Substitutions in a helical minibinder against an archaeal DUF488 protein

The target was a DUF488 family protein from Archaea, possibly a single domain of the full protein. Its binding site combined a patch of aromatic and aliphatic side chains with neighbouring aspartates and lysines.

Target sequence: MGIIVWRIYEKPIPEGYRILVDGLWPRGIEKGNIDYWAKEFAPSAELRKWFSHDPDKWDIFIRMYREELEKKPNLKDFIEILRERLGNGEIIFLYASRERFFNNAVALKKIIEEIMLSH

Starting binder, 89 residues: DLIYRVRRLRQKYRSGNEDSIEQFVDELEEQLELLRREIRRRSRRGGRSRRDAEEDEELAEQYAFVYSLYRYLRRLLRRLRRRNRRRRQ

The two are predicted to dock like this:
């Protein structure tokens, strides 16, 4: 039980509560395929552009992304929603990029899990 | 096990002199290239399972760890080379 990171275009998507974690809506995806669009918790456009999925920027990207998240006043509410859903099943963090390894969804999962462990 | 190999290399080169740091940087570059090849290989595969997704996350963490150490040692090597130039002047 936990958070699964999954590319939205790779079918079948595992069962769970489907959260789109990208800042832009992916092409060809109907609203019924997503339970919650966490647009406000995506990295800023500036941070995403600077990062450009560069593996050599990964540790810095995670640190900067966490700093952006910690400035959001509703982060605690988001984490509480995640805790409640994890009590009832799995959460699926969905992303669109072809980059499977060094992407915002993987980073968000890492950051959220670190925050949950510290509280 | 890549983490074990990197830790063993770290212990081998603890002395920190310029030549041993340079050799360690070269070995880390080789390890990064191996990790990049594996990442590329897995990126081309279709039909991912949940376990494949978990393994991809672990591979990304291994890459980041090795790269972080590589970057640190390169900065250290630049400092040592700068210090050696000053001493010769």
């Amino acid at each position: 039980m936990g958070i699964i990171v999954w590319r939205i275009y790779e079918k079948p998507i595992p069962e769970g509560y489907r959260i789109l974690v990208d800042g832009l809506w992916p092409r060809g995806i109907e609203k019924g395929n997503i339970d919650y669009w966490a647009k406000e918790f995506a990295p800023s456009a500036e941070l995403r552009k600077w990062f450009s999925h560069d593996p050599d920027k990964w540790d810095i990207f995670i640190r900067m992304y966490r700093e952006e998240l910690e400035k959001k006043p509703n982060l605690k509410d988001f984490i509480e929603i995640l805790r409640e859903r994890l009590g009832n099943g799995e959460i699926i963090f969905l992303y669109a990029s072809r980059e499977r390894f060094f992407n915002n969804a993987v980073a968000l999962k890492k950051i959220i899990e670190e925050i949950m462990l510290s509280h | 096990d890549l983490i074990y190999r990197v830790r063993r290399l770290r212990q081998k080169y603890r002395s920190g002199n310029e030549d041993s740091i340079e050799q360690f940087v070269d070995e880390l570059e080789e390890q990064l290239e191996l990790l990049r090849r594996e990442i590329r290989r897995r990126s081309r595969r279709g039909g991912r399972s949940r376990r494949d997704a978990e393994e991809d996350e672990e591979l990304a963490e291994q890459y980041a760890f090795v790269y972080s150490l590589y970057r640190y040692l390169r900065r250290l090597l630049r400092r040592l080379r700068r210090r050696n130039r000053r001493r010769r002047q």

All structures were computed, and effects on binding were inferred from the modelled interfaces rather than measured.

In the starting model, binder helices 2 and 3 gathered around a target loop bearing Arg100, Phe101 and Phe102. Helix 3 also reached the target's strand residues Ile4 and Trp6, its basic Lys109 and Lys110, and a helical stretch containing Asp56, Trp58 and Asp59. Each variant was built from and compared with the incumbent, the best design up to that point.

E57Q, in helix 3, lowered predicted affinity. Binder Glu57 had formed a salt bridge with target Lys109 and rested against Val106. Glutamine kept a hydrogen bond to the lysine but lost the charge pairing and the valine contact, which probably accounted for the decline.

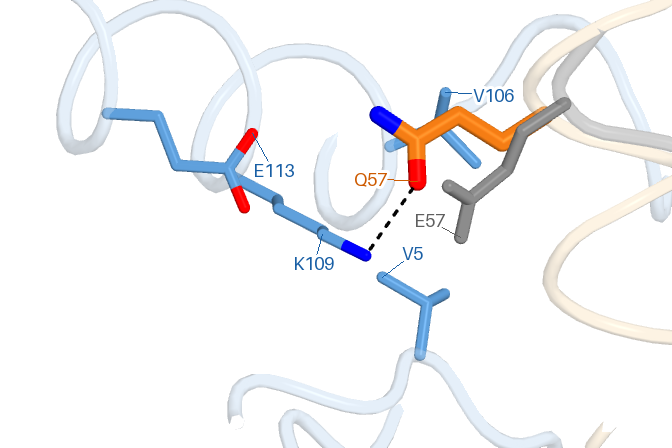
E57Q near target Val106 and Lys109, with the old side chain in gray, the new one in orange and target residues in blue. Throughout, dashed lines are the polar contacts of just the one model drawn; the description keeps to bonds found in a majority of the models.

S49I, in the loop before helix 3, left predicted affinity about the same. Like serine, isoleucine only grazed target Trp6. Binder Arg48 gained contact with that tryptophan, while Arg45 lost its backbone hydrogen bond to target Arg100 and Arg71 its salt bridge to target Asp59. The substitution was not kept.

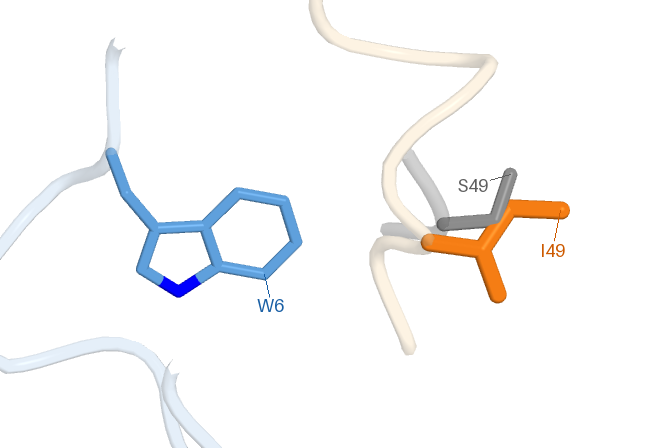
S49I beside target Trp6.

Predicted affinity fell with D56Y in helix 3. The binder's Asp56 had lain against target Phe101, where a bulky tyrosine may not have fitted. The variant could not be placed reliably, so this explanation remained tentative.

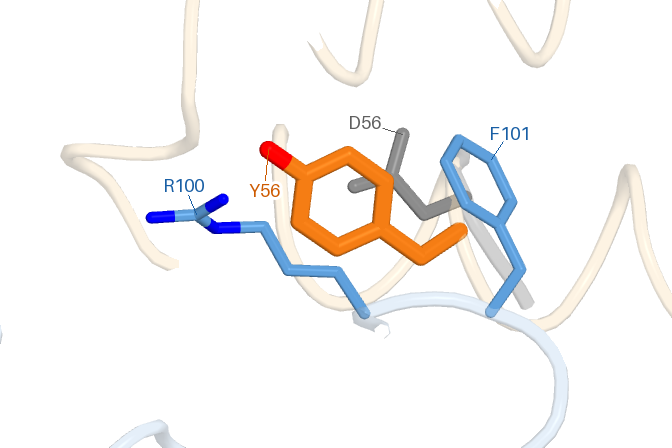
Binder substitution D56Y with target Arg100 and Phe101.

R50L, early in helix 3, made little difference to predicted affinity and was not adopted. Binder Arg50 had touched target Ile4 and paired with Glu90, whereas leucine lay across target Ile4, Trp6 and Pro14. The wider nonpolar contact may have offset the lost salt bridge.

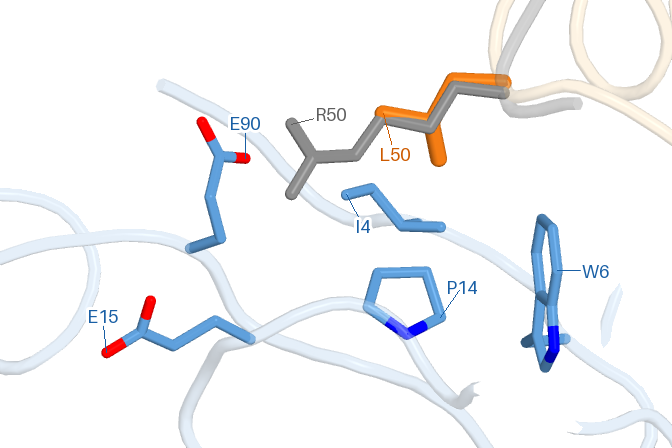
R50L among target Ile4, Trp6, Pro14 and Glu90.

With A64T in helix 3, predicted affinity dropped. Binder Ala64 had sat against target Trp58, and no dependable arrangement emerged for threonine. Its branched side chain may have crowded this close approach or suited the helix less well.

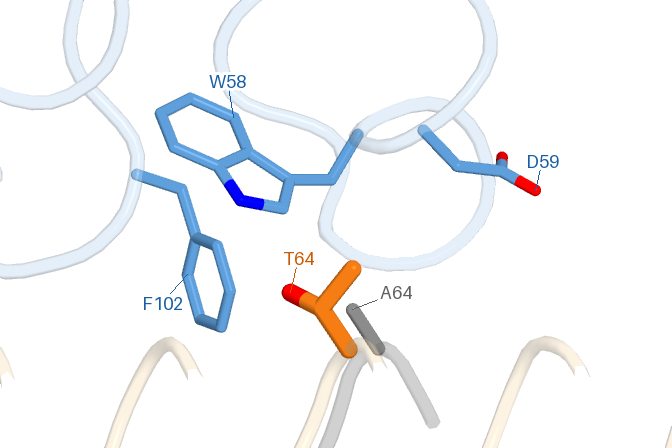
A64T with target Trp58, Asp59 and Phe102.

Y67E, a turn further along, reduced predicted affinity. Binder Tyr67 had leaned on target Asp56. Glutamate retained that contact but brought a negative charge close to both Asp56 and Asp59 of the target, making repulsion the likely cause.

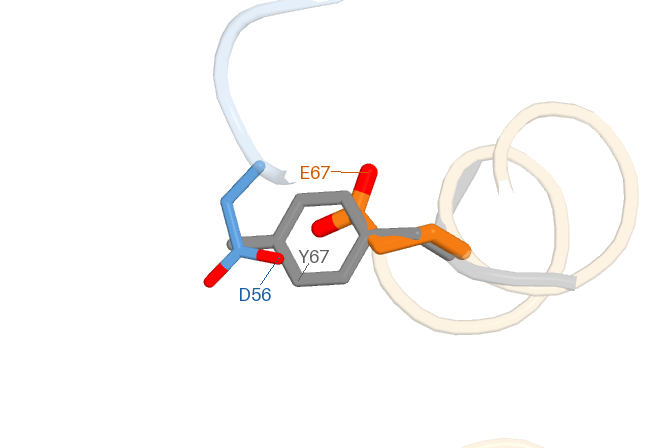
Y67E next to target Asp56.

S49T+Y63A+A64I caused a steep fall in predicted affinity. In the incumbent, Ser49 had skimmed target Trp6, Ala64 had met target Trp58, and Tyr63 had contacted target Pro55 and Phe102 while hydrogen bonding to Asp56. The new contacts could not be established. Removing the aromatic ring and enlarging residue 64 were both plausible causes, but their effects were not separated.

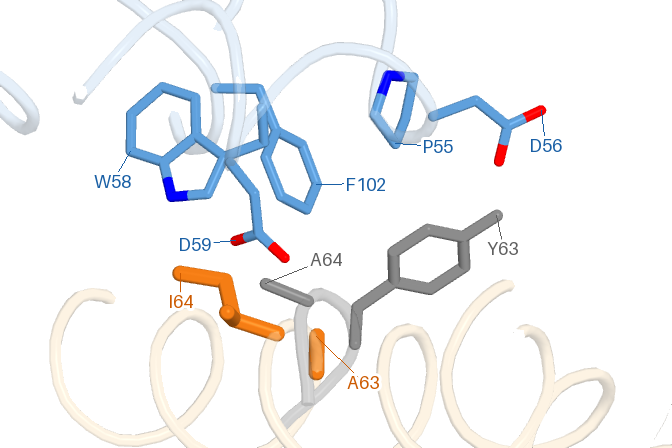
Y63A and A64I with target Pro55, Asp56, Trp58 and Phe102.

Predicted affinity held steady with S43A in helix 2, and the incumbent stayed. Both side chains lay at the fringe of target Arg100 and Phe101, suggesting that the hydroxyl contributed little. Binder Arg42 lost its contact with target Phe101 at no evident cost.

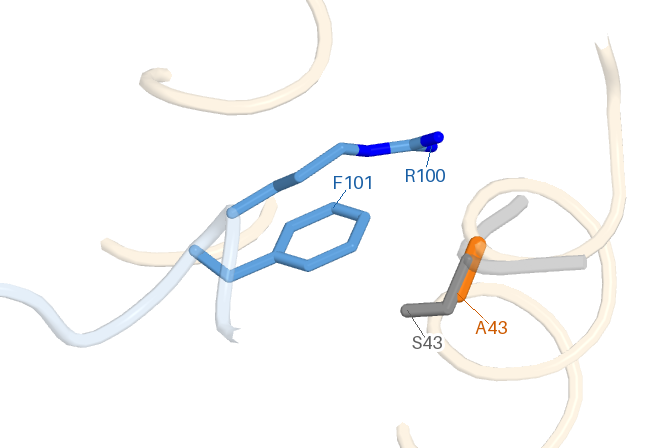
S43A near target Arg100 and Phe101.

R50W produced no clear change in predicted affinity and was set aside. Like leucine, tryptophan covered target Ile4, Trp6 and Pro14 and gave up the salt bridge to Glu90. This position apparently accepted side chains of quite different size and chemistry.

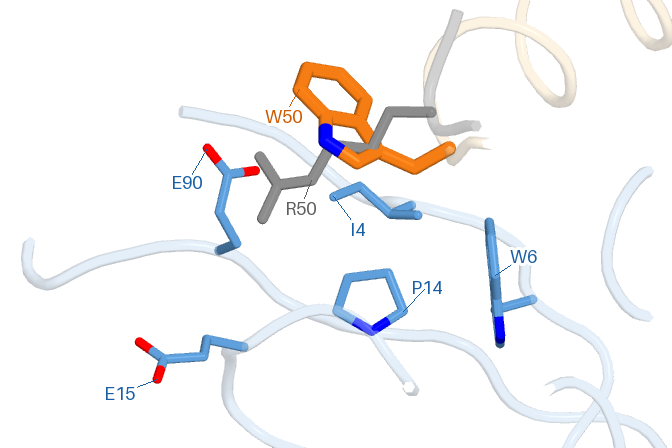
R50W with target Ile4, Trp6, Pro14 and Glu90.

Y67L raised predicted affinity, and the variant became the incumbent. Leucine contacted target Asp59 as well as Asp56, without the negative charge that glutamate had brought. Elsewhere, binder Ala60 exchanged its contact with target Phe102 for packing and a backbone hydrogen bond with Trp58. Binder Glu57 reached target Val5, and binder Tyr63 lost its hydrogen bond to target Asp56. The smaller, neutral side chain may have let helix 3 settle more favourably against the target.

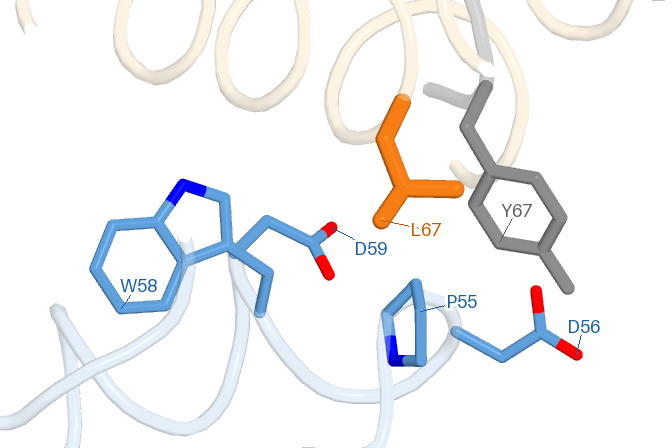
Y67L beside target Pro55, Asp56, Trp58 and Asp59.

Predicted affinity rose with I39V in helix 2, which was carried forward alongside Y67L. Valine met target Phe101 and Phe102 just as isoleucine had, so the contacts did not reveal why the shorter side chain was preferred.

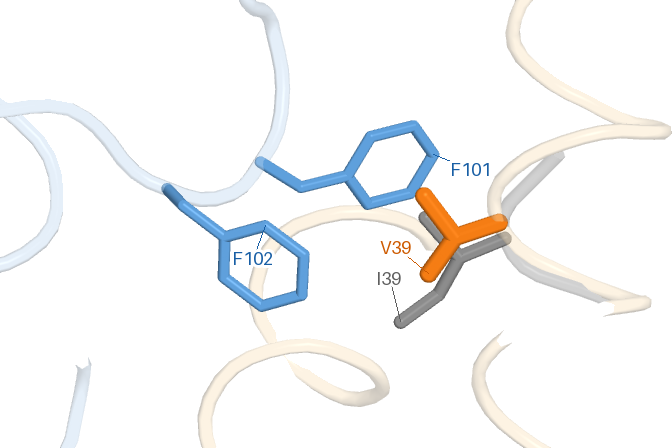
I39V with target Phe101 and Phe102.

R36H, also in helix 2, lowered predicted affinity sharply. In the incumbent, binder Arg36 formed a salt bridge with target Asp56. Histidine, shorter and mostly uncharged at neutral pH, probably could not replace it, although the variant's modelled position was too uncertain to confirm this.

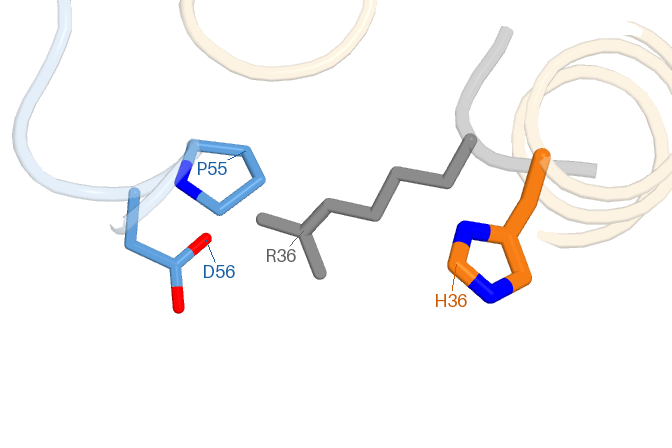
R36H near target Pro55 and Asp56.

A large fall in predicted affinity followed A60Y in helix 3. Binder Ala60 had been tucked against target Trp58 and Phe101, close enough for a backbone hydrogen bond to the tryptophan. The variant yielded no trustworthy binding geometry, consistent with there being too little room for a tyrosine ring.

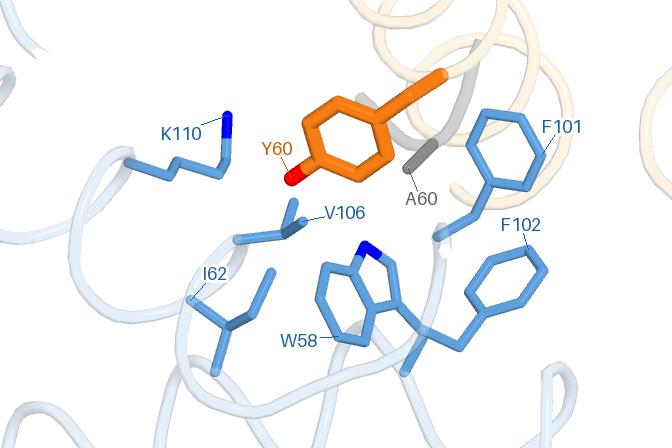
A60Y among target Trp58, Phe101, Phe102 and Val106.

With R42K+D56I+R71V, predicted affinity fell markedly. Binder Arg42 had made a backbone hydrogen bond to target Arg100 and, like binder Asp56, had contacted target Phe101. Binder Arg71, in helix 3, had paired with target Asp59 and hydrogen bonded to the backbone of target Asp56. A valine side chain could make neither polar interaction, but the complex was poorly defined and no single substitution could be blamed.

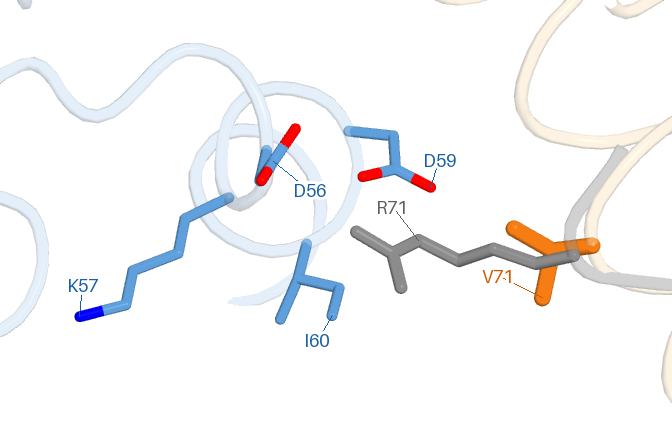
R71V with target Asp56, Lys57, Asp59 and Ile60, shown with the variant superimposed on the earlier design's pose.

R50L+E61I+A64G increased predicted affinity, and all three substitutions entered the incumbent. Binder Leu50 added target Trp6 to the Ile4 and Pro14 contacts that arginine had been making, while losing the Glu90 salt bridge. At binder position 61, a salt bridge to target Lys110 gave way to isoleucine packing against that lysine and Val106. Binder Gly64, like the alanine in the preceding incumbent, only brushed target Trp58 and Asp59.

Nearby, binder Ala60 regained target Phe102 and stopped packing against Trp58, though their hydrogen bond persisted, and binder Leu59 lost contact with target Phe101. Greater nonpolar coverage may have driven the gain. R50L alone had been neutral in the starting design, but the other two substitutions were never tried singly, so the credit belonged to the combination.

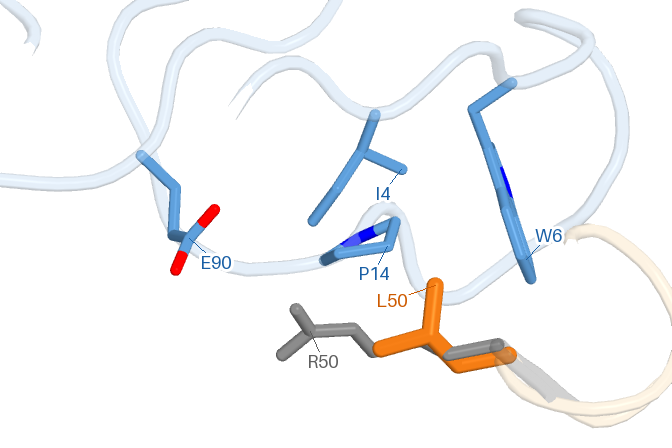
R50L with target Ile4, Trp6, Pro14 and Glu90.

E54Q in helix 3 left predicted affinity essentially unchanged and was not retained. Neither glutamate nor glutamine made a persistent contact with the target, which probably explained why the charge mattered little.

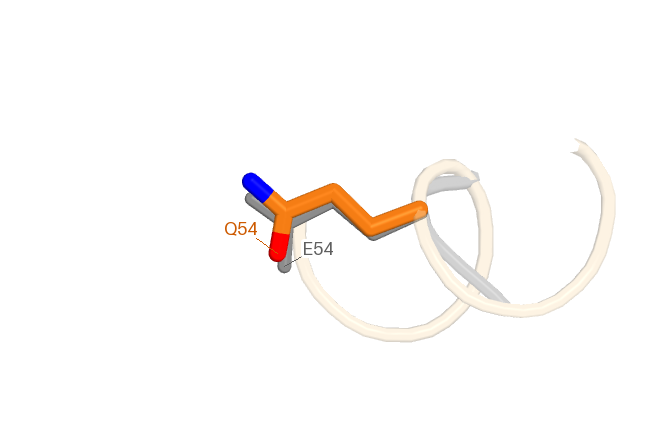
E54Q, with no target residue near enough to be drawn.

The best design overall carried I39V+R50L+E61I+A64G+Y67L. Its predicted affinity was far above that of the starting binder, and its interface was modelled with confidence.

Final binder: DLIYRVRRLRQKYRSGNEDSIEQFVDELEEQLELLRREVRRRSRRGGRSLRDAEEDEELAIQYGFVLSLYRYLRRLLRRLRRRNRRRRQ

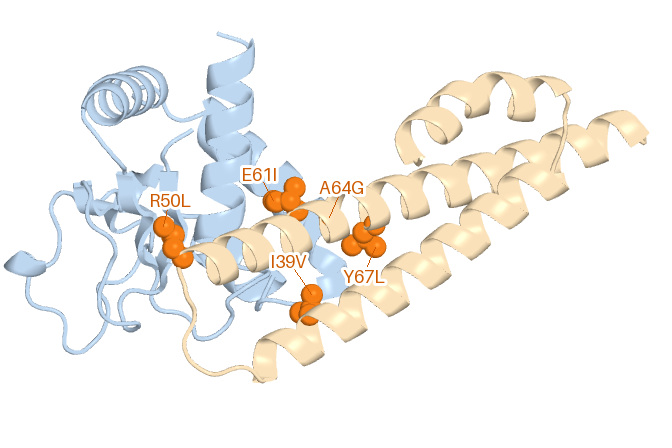
The final complex, with the target in pale blue, the binder in pale orange and side chains that differ from the start as orange spheres.

Taken together, the predictions favoured a binder that met the target's Trp58, Phe101 and Phe102 with compact side chains: valine at binder position 39, alanine at 60, and glycine or alanine at 64. Binder Tyr63 added an aromatic contact, although it was never changed alone. Around this centre, the preferred design had leucine at 67 and, as part of a combination, isoleucine at 61 against target Val106 and Lys110. Complementary charges flanked these contacts, with binder Arg36 facing target Asp56, binder Glu57 facing target Lys109 and, on less direct evidence, binder Arg71 facing target Asp59.

Binder positions 43, 49, 50 and 54 tolerated the single substitutions tried. The predictions argued against bulky rings at binder positions 56 and 60, branched side chains at 64, a negative charge at 67, and removal of the charge at 36 or 57.